Substitutions in a minibinder against a transposase IS110-like N-terminal domain-containing protein

The target is a transposase IS110-like N-terminal domain-containing protein from Actinomycetes.

Target sequence: MAVPELWAGTDAGKAEHHCVVIDTEGKRKLSRRVANDEAALLQLIADVLALSGGEPVTWAIDLNAGGAALMIALLTDRFRMRFVEGLGSWVWCRQDLGCVC

Starting binder sequence: EMTYKEKNGNVDMEMKLKGGNYIRFELKKSGKLITTTKYNGKEEKPTIKLKSKKEYKRKLKFLKNMFKESDDPLSDDEKIMYFFAAAGFMLKSQ

Predicted structure:
């Protein structure tokens, strides 16, 4: 029984973000508003990763609202997210799975 | 603004973006996924043939579950966020 892969959609506002998470069966797993603040965003990312059980999460982020820089920095610096694709003001980022030392 | 229409196993959904841009997905029971994008006046309409009937059923179930509350409306903000999460899932290929 495979652990489901998750897909997050984030409206990255300047004051707050609204994040939704859906699994591969279309079931809504989370809808949460969080402050555009490092501690709050780290907790959100950690909670989504806990929902995934360590499986990859793909983040769709809307850059148009102007608040995405902190979220993107956290995803790339702390979680080794790589850019996958963009369309209009939306970008998709996906976790790199662990590295081998 | 987002529209969602389903009939006889076919799904047609569209998200209108600012500036006259849009994304449209047509999931056909024939196993085709037709994606229409208009961005900065440029329109492209690639057709993707799904690899299997299983993949078609997965994508159909996904879309129906996401909007399954029938006529229960999502907020406009929620529709946008779910649409783009779904777009990532729908466009993923192996």
């Amino acid at each position: 029984m495979a652990v489901p892969e998750l897909w997050a959609g984030t409206d990255a506002g300047k004051a707050e973000h609204h994040c939704v998470v859906i699994d591969t069966e279309g079931k809504r797993k989370l809808s949460r508003r969080v402050a555009n603040d490092e501690a709050a965003l780290l907790q959100l990312i950690a909670d989504v990763l806990a929902l995934s059980g360590g499986e990859p999460v793909t983040w769709a982020i809307d850059l148009n609202a102007g608040g995405a820089a902190l979220m993107i920095a956290l995803l790339t610096d702390r979680f080794r997210m790589r850019f996958v694709e963009g369309l209009g003001s939306w970008v998709w980022c996906r976790q790199d799975l662990g590295c081998v030392c | 603004e987002m529209t969602y229409k389903e009939k006889n196993g076919n799904v047609d959904m569209e998200m209108k973006l600012k500036g006259g841009n849009y994304i449209r997905f047509e999931l056909k029971k024939s196993g085709k996924l037709i994606t229409t994008t208009k961005y900065n006046g440029k329109e492209e309409k690639p057709t993707i043939k799904l690899k299997s009937k299983k993949e078609y059923k997965r994508k159909l179930k996904f879309l129906k579950n996401m909007f399954k509350e029938s006529d229960d409306p999502l907020s406009d903000d929620e529709k946008i966020m779910y649409f783009f999460a779904a777009a990532g899932f729908m466009l993923k290929s192996q």

Every structure and binding effect described here is predicted by computation, and none is measured.

1. K92R leaves the score about level with the reference, meaning the best design so far, here the starting binder. In the binder's second helix, K92 forms a salt bridge with target E5 and rests against W7, but lies near the like charge of R94. Arginine keeps that unfavorable neighbor and gives up both other contacts, which suggests that they contribute little. K92 stays.

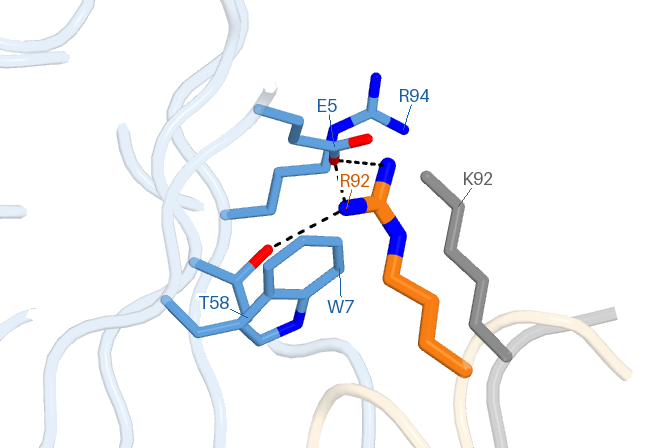
K92R near target E5, W7 and R94, with the old side chain in gray, the new one in orange and target residues in blue. Each close-up shows one of several predicted models, with close polar atoms joined by dashes; some don't hold up in repeat predictions, and the text doesn't count them.

2. T37Y also makes no real difference by the score. Threonine, on the binder's fourth strand, touches target L87, and the larger tyrosine reaches G88 too. Binder E44 picks up those same target residues while binder I23 and Y39 let go of them. Contacts along this edge seem simply to be traded, and the substitution is dropped.

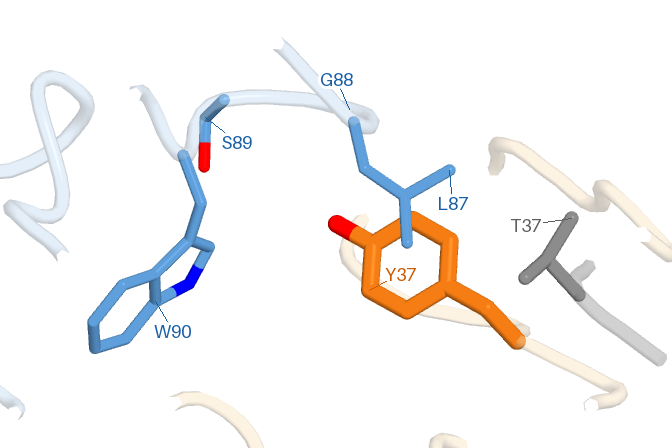
T37Y beside target L87, G88, S89 and W90, with the old binder laid onto the new pose.

3. F62I is far inferior by the score. In the binder's first helix, F62 lies across target I22 and the T24, E25 and G26 loop. With isoleucine, the complex has no reliably predicted arrangement. A shorter side chain that branches near the backbone probably cannot cover this patch as a flat ring does, so hydrophobicity alone appears insufficient.

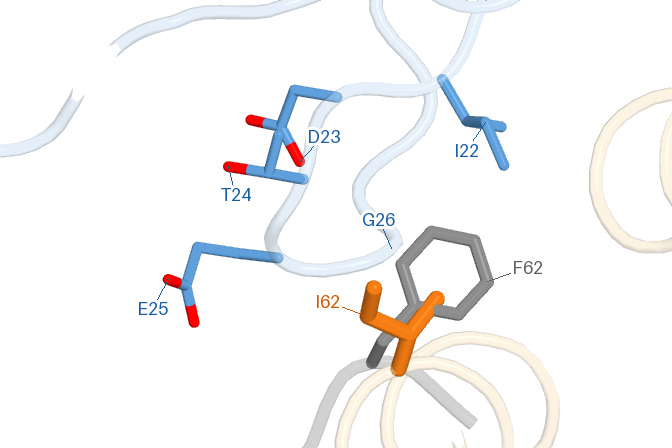
F62I with target I22, T24, E25 and G26.

4. V11L+Y82A scores about the same as the reference and is not kept. Binder position 11, on the second strand, has no lasting target contact with either residue. In the second helix, Y82 covers target V20, I22 and R28, whereas alanine reaches only I22. Binder E78 now meets V20 and binder D72 pairs with R28, so these neighbors may make up for the missing ring.

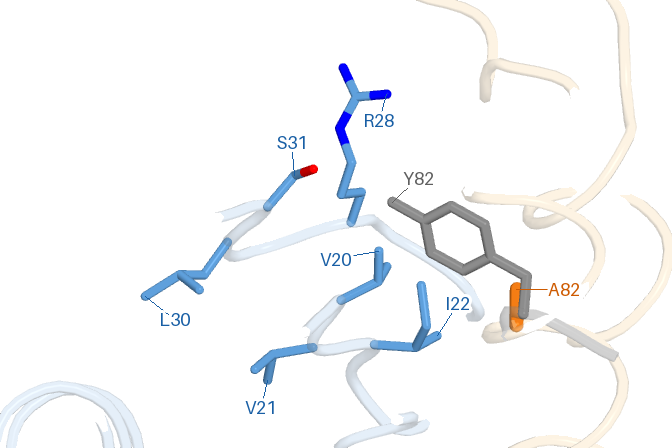
Y82A with target V20, I22 and R28.

5. By the score, F89P is inferior. F89 sits late in the binder's second helix, against target W7 and T24, and the proline variant cannot be placed on the target with confidence. Proline removes the aromatic surface and also lacks the backbone NH that a helix uses for hydrogen bonding. Either could account for the decline.

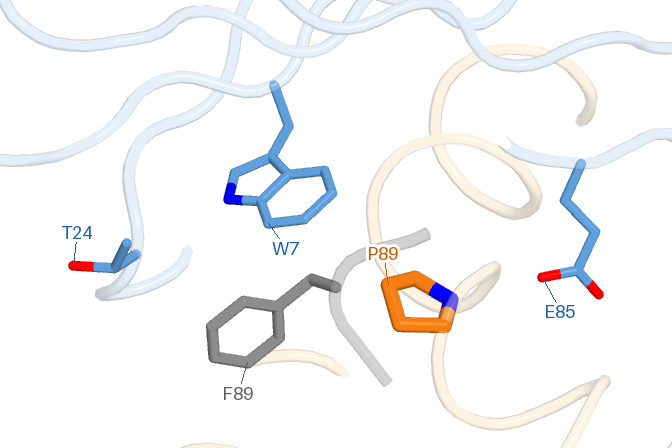
F89P near target W7 and T24, with the variant laid onto the earlier design's pose.

6. D77W ends in a near tie with the reference. D77, early in the binder's second helix, sits close to the like charge of target D11. Tryptophan removes that pairing and spreads over target H18, V20 and R33. This looks helpful, but a few contacts elsewhere are exchanged and no net gain emerges. The aspartate stays.

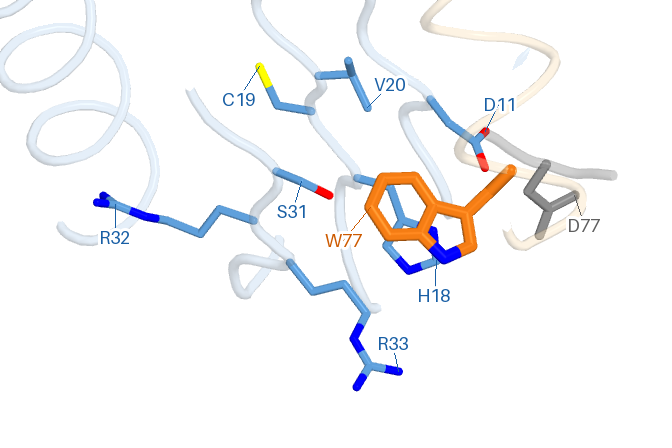
D77W with target D11, H18, V20 and R33.

7. E44D+K92M is superior by the score and becomes the reference. Neither acid at binder position 44, on the fifth strand, holds a steady target contact in this comparison. M92 gives up the salt bridge to target E5, escapes the charge of R94, and nestles against W7, E85 and W92. A flexible, uncharged side chain plausibly suits those tryptophans, though neither substitution is tested alone and the credit belongs to the pair.

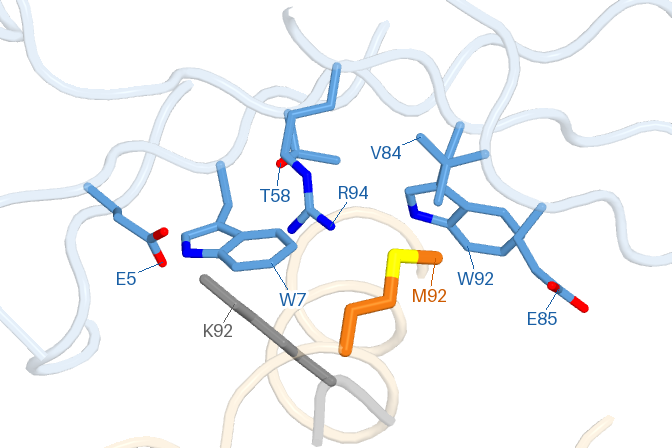
K92M among target E5, W7, E85, W92 and R94.

8. With K18E, the score hardly moves. Binder position 18 is on the second strand, and neither lysine nor glutamate makes a persistent contact with the target. Reversing the charge presumably matters little when there is no partner to attract or repel. The reference is unchanged.

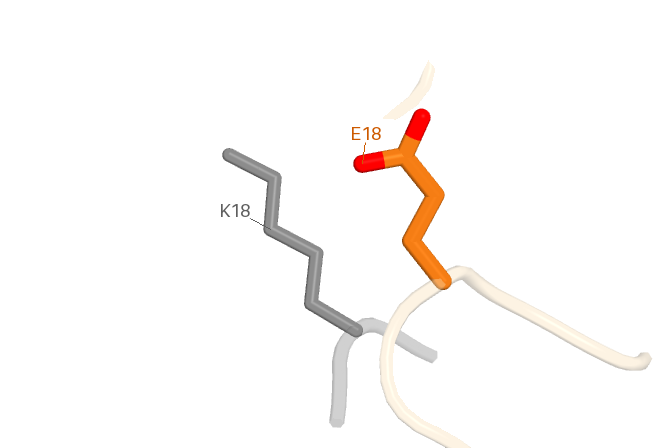
K18E with the old binder laid onto the new pose and no target residue close enough to be drawn.

9. K18N is likewise even with the reference by the score. Asparagine finds no steady target partner either. Positive, negative and neutral polar side chains now all perform alike at this binder position, consistent with a site outside the working interface. K18 remains.

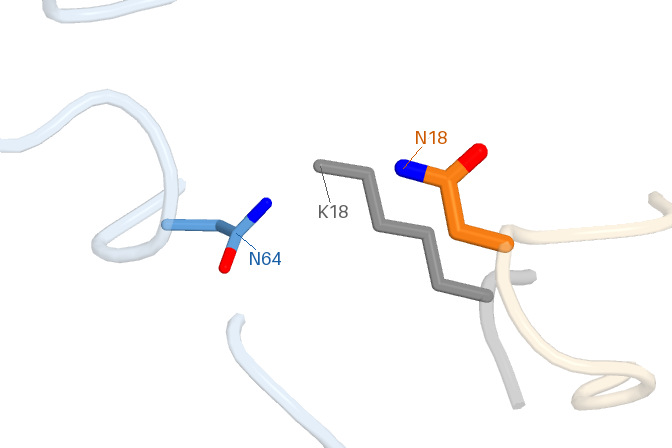
K18N with target N64.

10. F62L proves inferior by the score. Leucine keeps the binder's first helix in touch with target T24 and E25, but misses I22 and G26, which phenylalanine also covers. Binder E78 gains a salt bridge to target R28, without rescuing the result. As with isoleucine, an aliphatic side chain seems a poor stand-in for the broad ring.

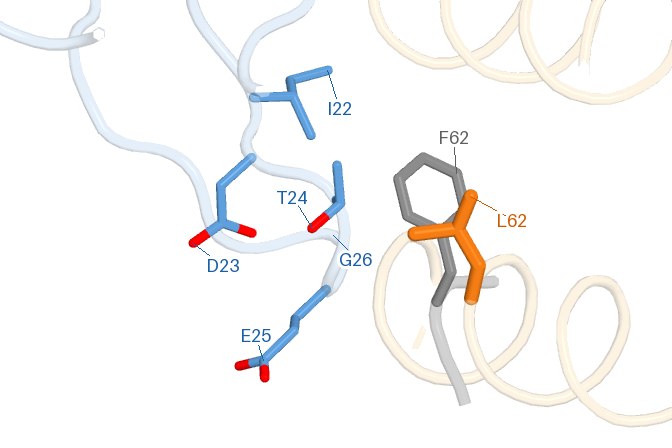
F62L beside target I22, T24, E25 and G26.

11. The score puts A85K far below the reference. A85, in the middle of the binder's second helix, fits against target W7, A8 and I22, and with lysine no dependable complex is predicted. The likely reason is that a long, charged side chain has neither room nor a compensating charge in a hydrophobic spot that suits a methyl group.

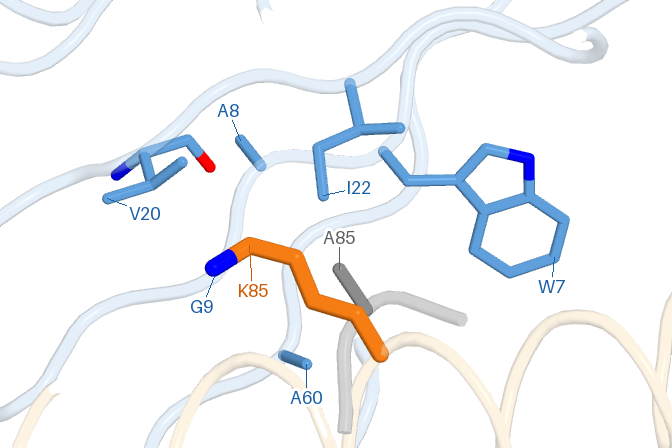
A85K with target W7, A8 and I22.

12. S93F comes out inferior by the score. Serine, in the binder's C-terminal tail, only grazes target W7. Phenylalanine contacts V3 and P4 as well as W7, and binder M92 gains target V84. These added contacts do not explain the decline, but they show that touching more of the target need not improve a design. S93 stays.

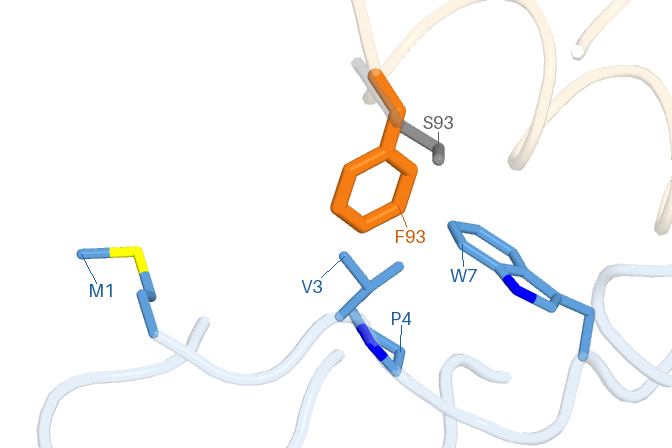
S93F near target V3, P4 and W7.

13. F62D is far inferior to the reference by the score. The binder loses the ring that spans target I22, T24, E25 and G26, and its placement becomes uncertain. Aspartate offers little nonpolar surface and would bring a negative charge near target E25. Since uncharged replacements also do poorly, loss of the ring is the likeliest common cause.

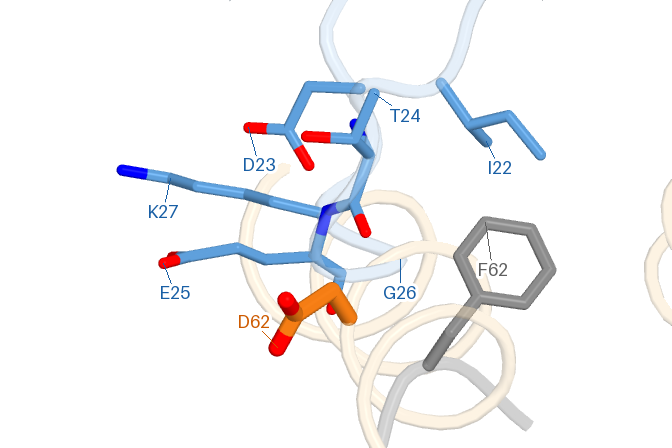
F62D by target I22, T24, E25 and G26, with the variant laid onto the earlier design's pose.

14. F89Y is superior by the score and joins E44D+K92M in the reference. Tyrosine meets the same target residues as phenylalanine, W7 and T24, preserving an aromatic ring in the second helix. Elsewhere, binder Y39 leaves target G88, settles against W90 and hydrogen bonds to target D62. That rearrangement may contribute, but the local contacts do not reveal why the added hydroxyl helps.

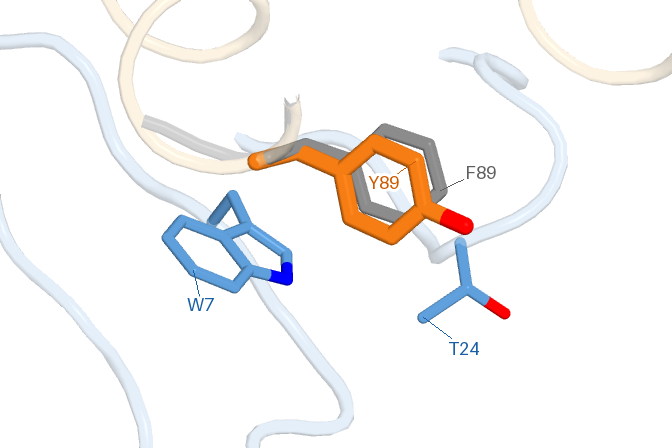
F89Y with target W7 and T24.

15. L74E brings no appreciable change in the score. In the loop between the binder's helices, leucine leans on target R28, and glutamate makes a salt bridge with it instead. Meanwhile, a backbone hydrogen bond between binder D72 and R28 disappears. Arginine offers both a nonpolar stem and a charged tip, so the two arrangements may be roughly equivalent. L74 is retained.

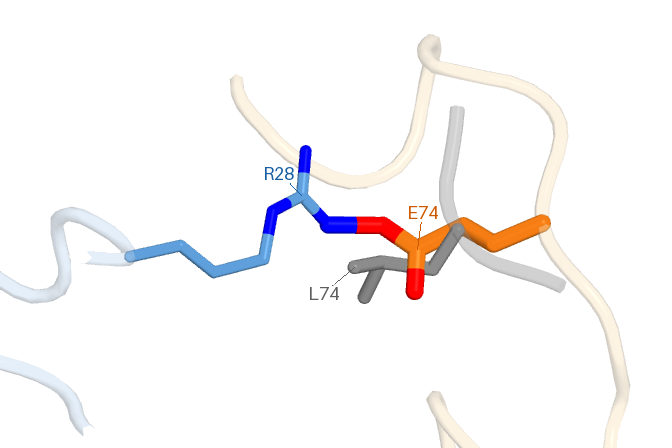
L74E next to target R28.

16. Judged by the score, E78S+Y82A is inferior. In the binder's second helix, E78 touches target H18 and V20 and hydrogen bonds to S31, while serine makes only a hydrogen bond to H18. Y82 covers target V20, I22 and G26 and bonds to the G26 backbone, while alanine just brushes V20 and I22. Y82A is tolerated in candidate 4, where E78 is present, so shortening both may leave V20 too bare. The backgrounds differ, however, and neither substitution can be blamed alone.

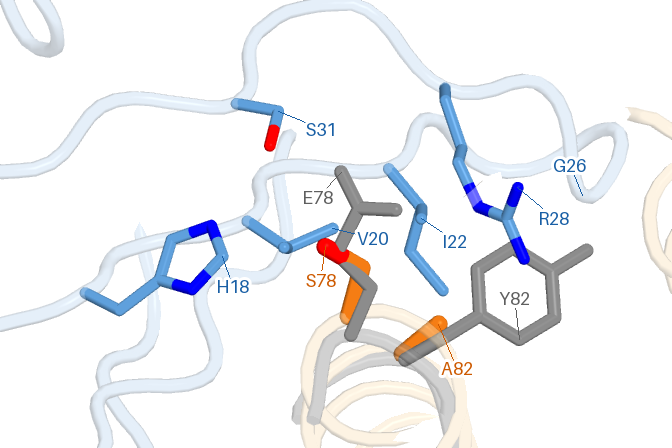
E78S+Y82A with target H18, V20, I22, G26 and S31.

17. M81I is inferior by the score. From the binder's second helix, methionine lies across two target strands, one carrying G9, T10 and D11 and the other H18, C19 and V20. Isoleucine loses T10 and C19, and binder Y39 parts from target D62 and W90. A stiff, branched side chain may fit poorly so close to the target backbone, to which it can offer no hydrogen bond.

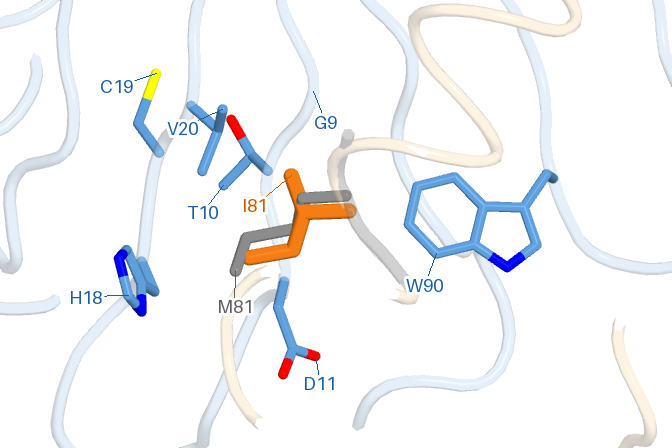
M81I over target G9, T10, D11, H18, C19 and V20.

18. F62I+F84M falls below the reference by the score. The binder shifts on the target, and I62 touches W7 in place of the I22 to G26 patch. In the second helix, M84 keeps contact with target W90 and a backbone hydrogen bond to W92, but loses phenylalanine's packing against W92. F62I is harmful alone in candidate 3, making it the likelier cause, while the separate effect of F84M is unknown.

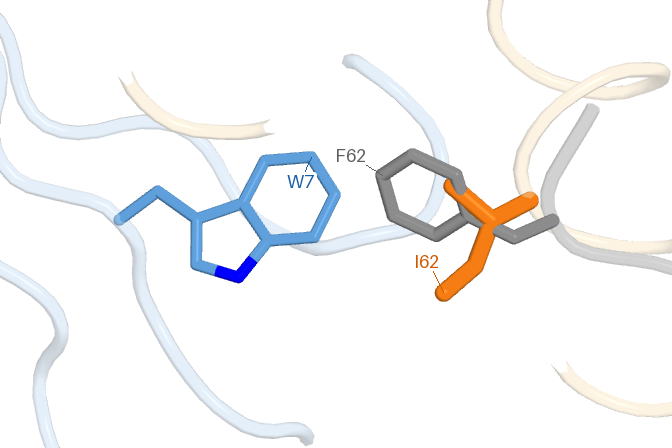
F62I with target W7, the old binder laid onto the new pose.

19. M81S is far superior by the score and becomes the reference. Serine gives up much of methionine's reach, but still touches target G9 and V20 and adds hydrogen bonds to the backbone of D11 and H18. Binder D77 gains a salt bridge to target R33, and binder I80 meets D11, while binder Y39 loses target D62. A small polar residue probably lets the helix settle closer and satisfies backbone groups that neither methionine nor isoleucine can.

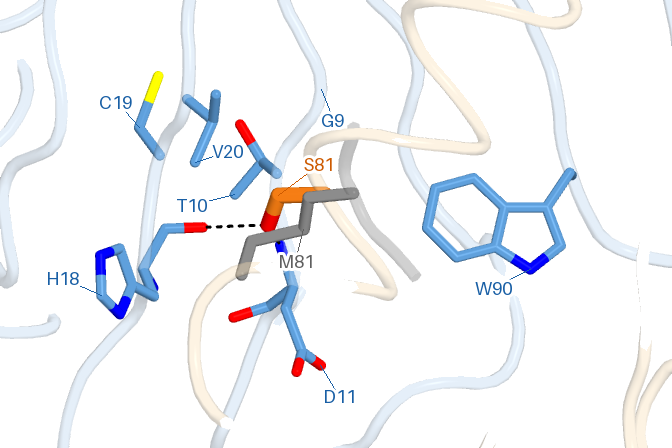
M81S with target G9, D11, H18 and V20.

The best design overall carries E44D+M81S+F89Y+K92M. It is far superior to the starting binder by the score, and its interface is predicted with confidence.

Final binder sequence: EMTYKEKNGNVDMEMKLKGGNYIRFELKKSGKLITTTKYNGKEDKPTIKLKSKKEYKRKLKFLKNMFKESDDPLSDDEKISYFFAAAGYMLMSQ

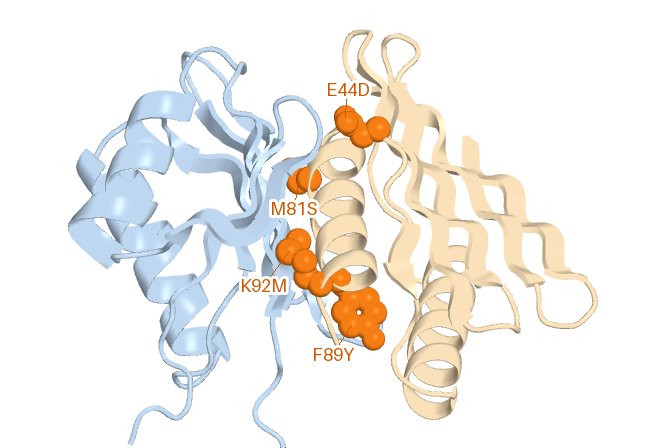
The whole final complex, with the target in pale blue, the binder in pale orange and the side chains that differ from the start as orange spheres.

For this target, the predictions favor a helix laid across its strands, with small residues where the approach is closest. Binder position 81 does best with serine, which bonds to the backbone of target D11 and H18, and position 85 suits alanine against W7, A8 and I22. Aromatic rings flank these sites: phenylalanine at binder position 62 covers target I22 and the T24 to G26 loop, and tyrosine at 89 meets W7 and T24. Binder F84 and M92 supply nonpolar contact with the target's tryptophans, though their individual contributions are not isolated.

Around that core, binder E78 and Y82 cover target V20 and R28. Modelled salt bridges join binder D72 and E78 to target R28, D77 to R33, and K61 to E25. Binder positions 18, 37, 74 and 77 tolerate the replacements tried, without benefit.

The predictions argue against swapping the binder's ring at 62 for an aliphatic or acidic side chain, and against isoleucine at 81, lysine at 85, proline at 89, phenylalanine at 93, or shortening 78 and 82 together. They favor matching each side chain to the available space and hydrogen bonding partners over simply adding bulk.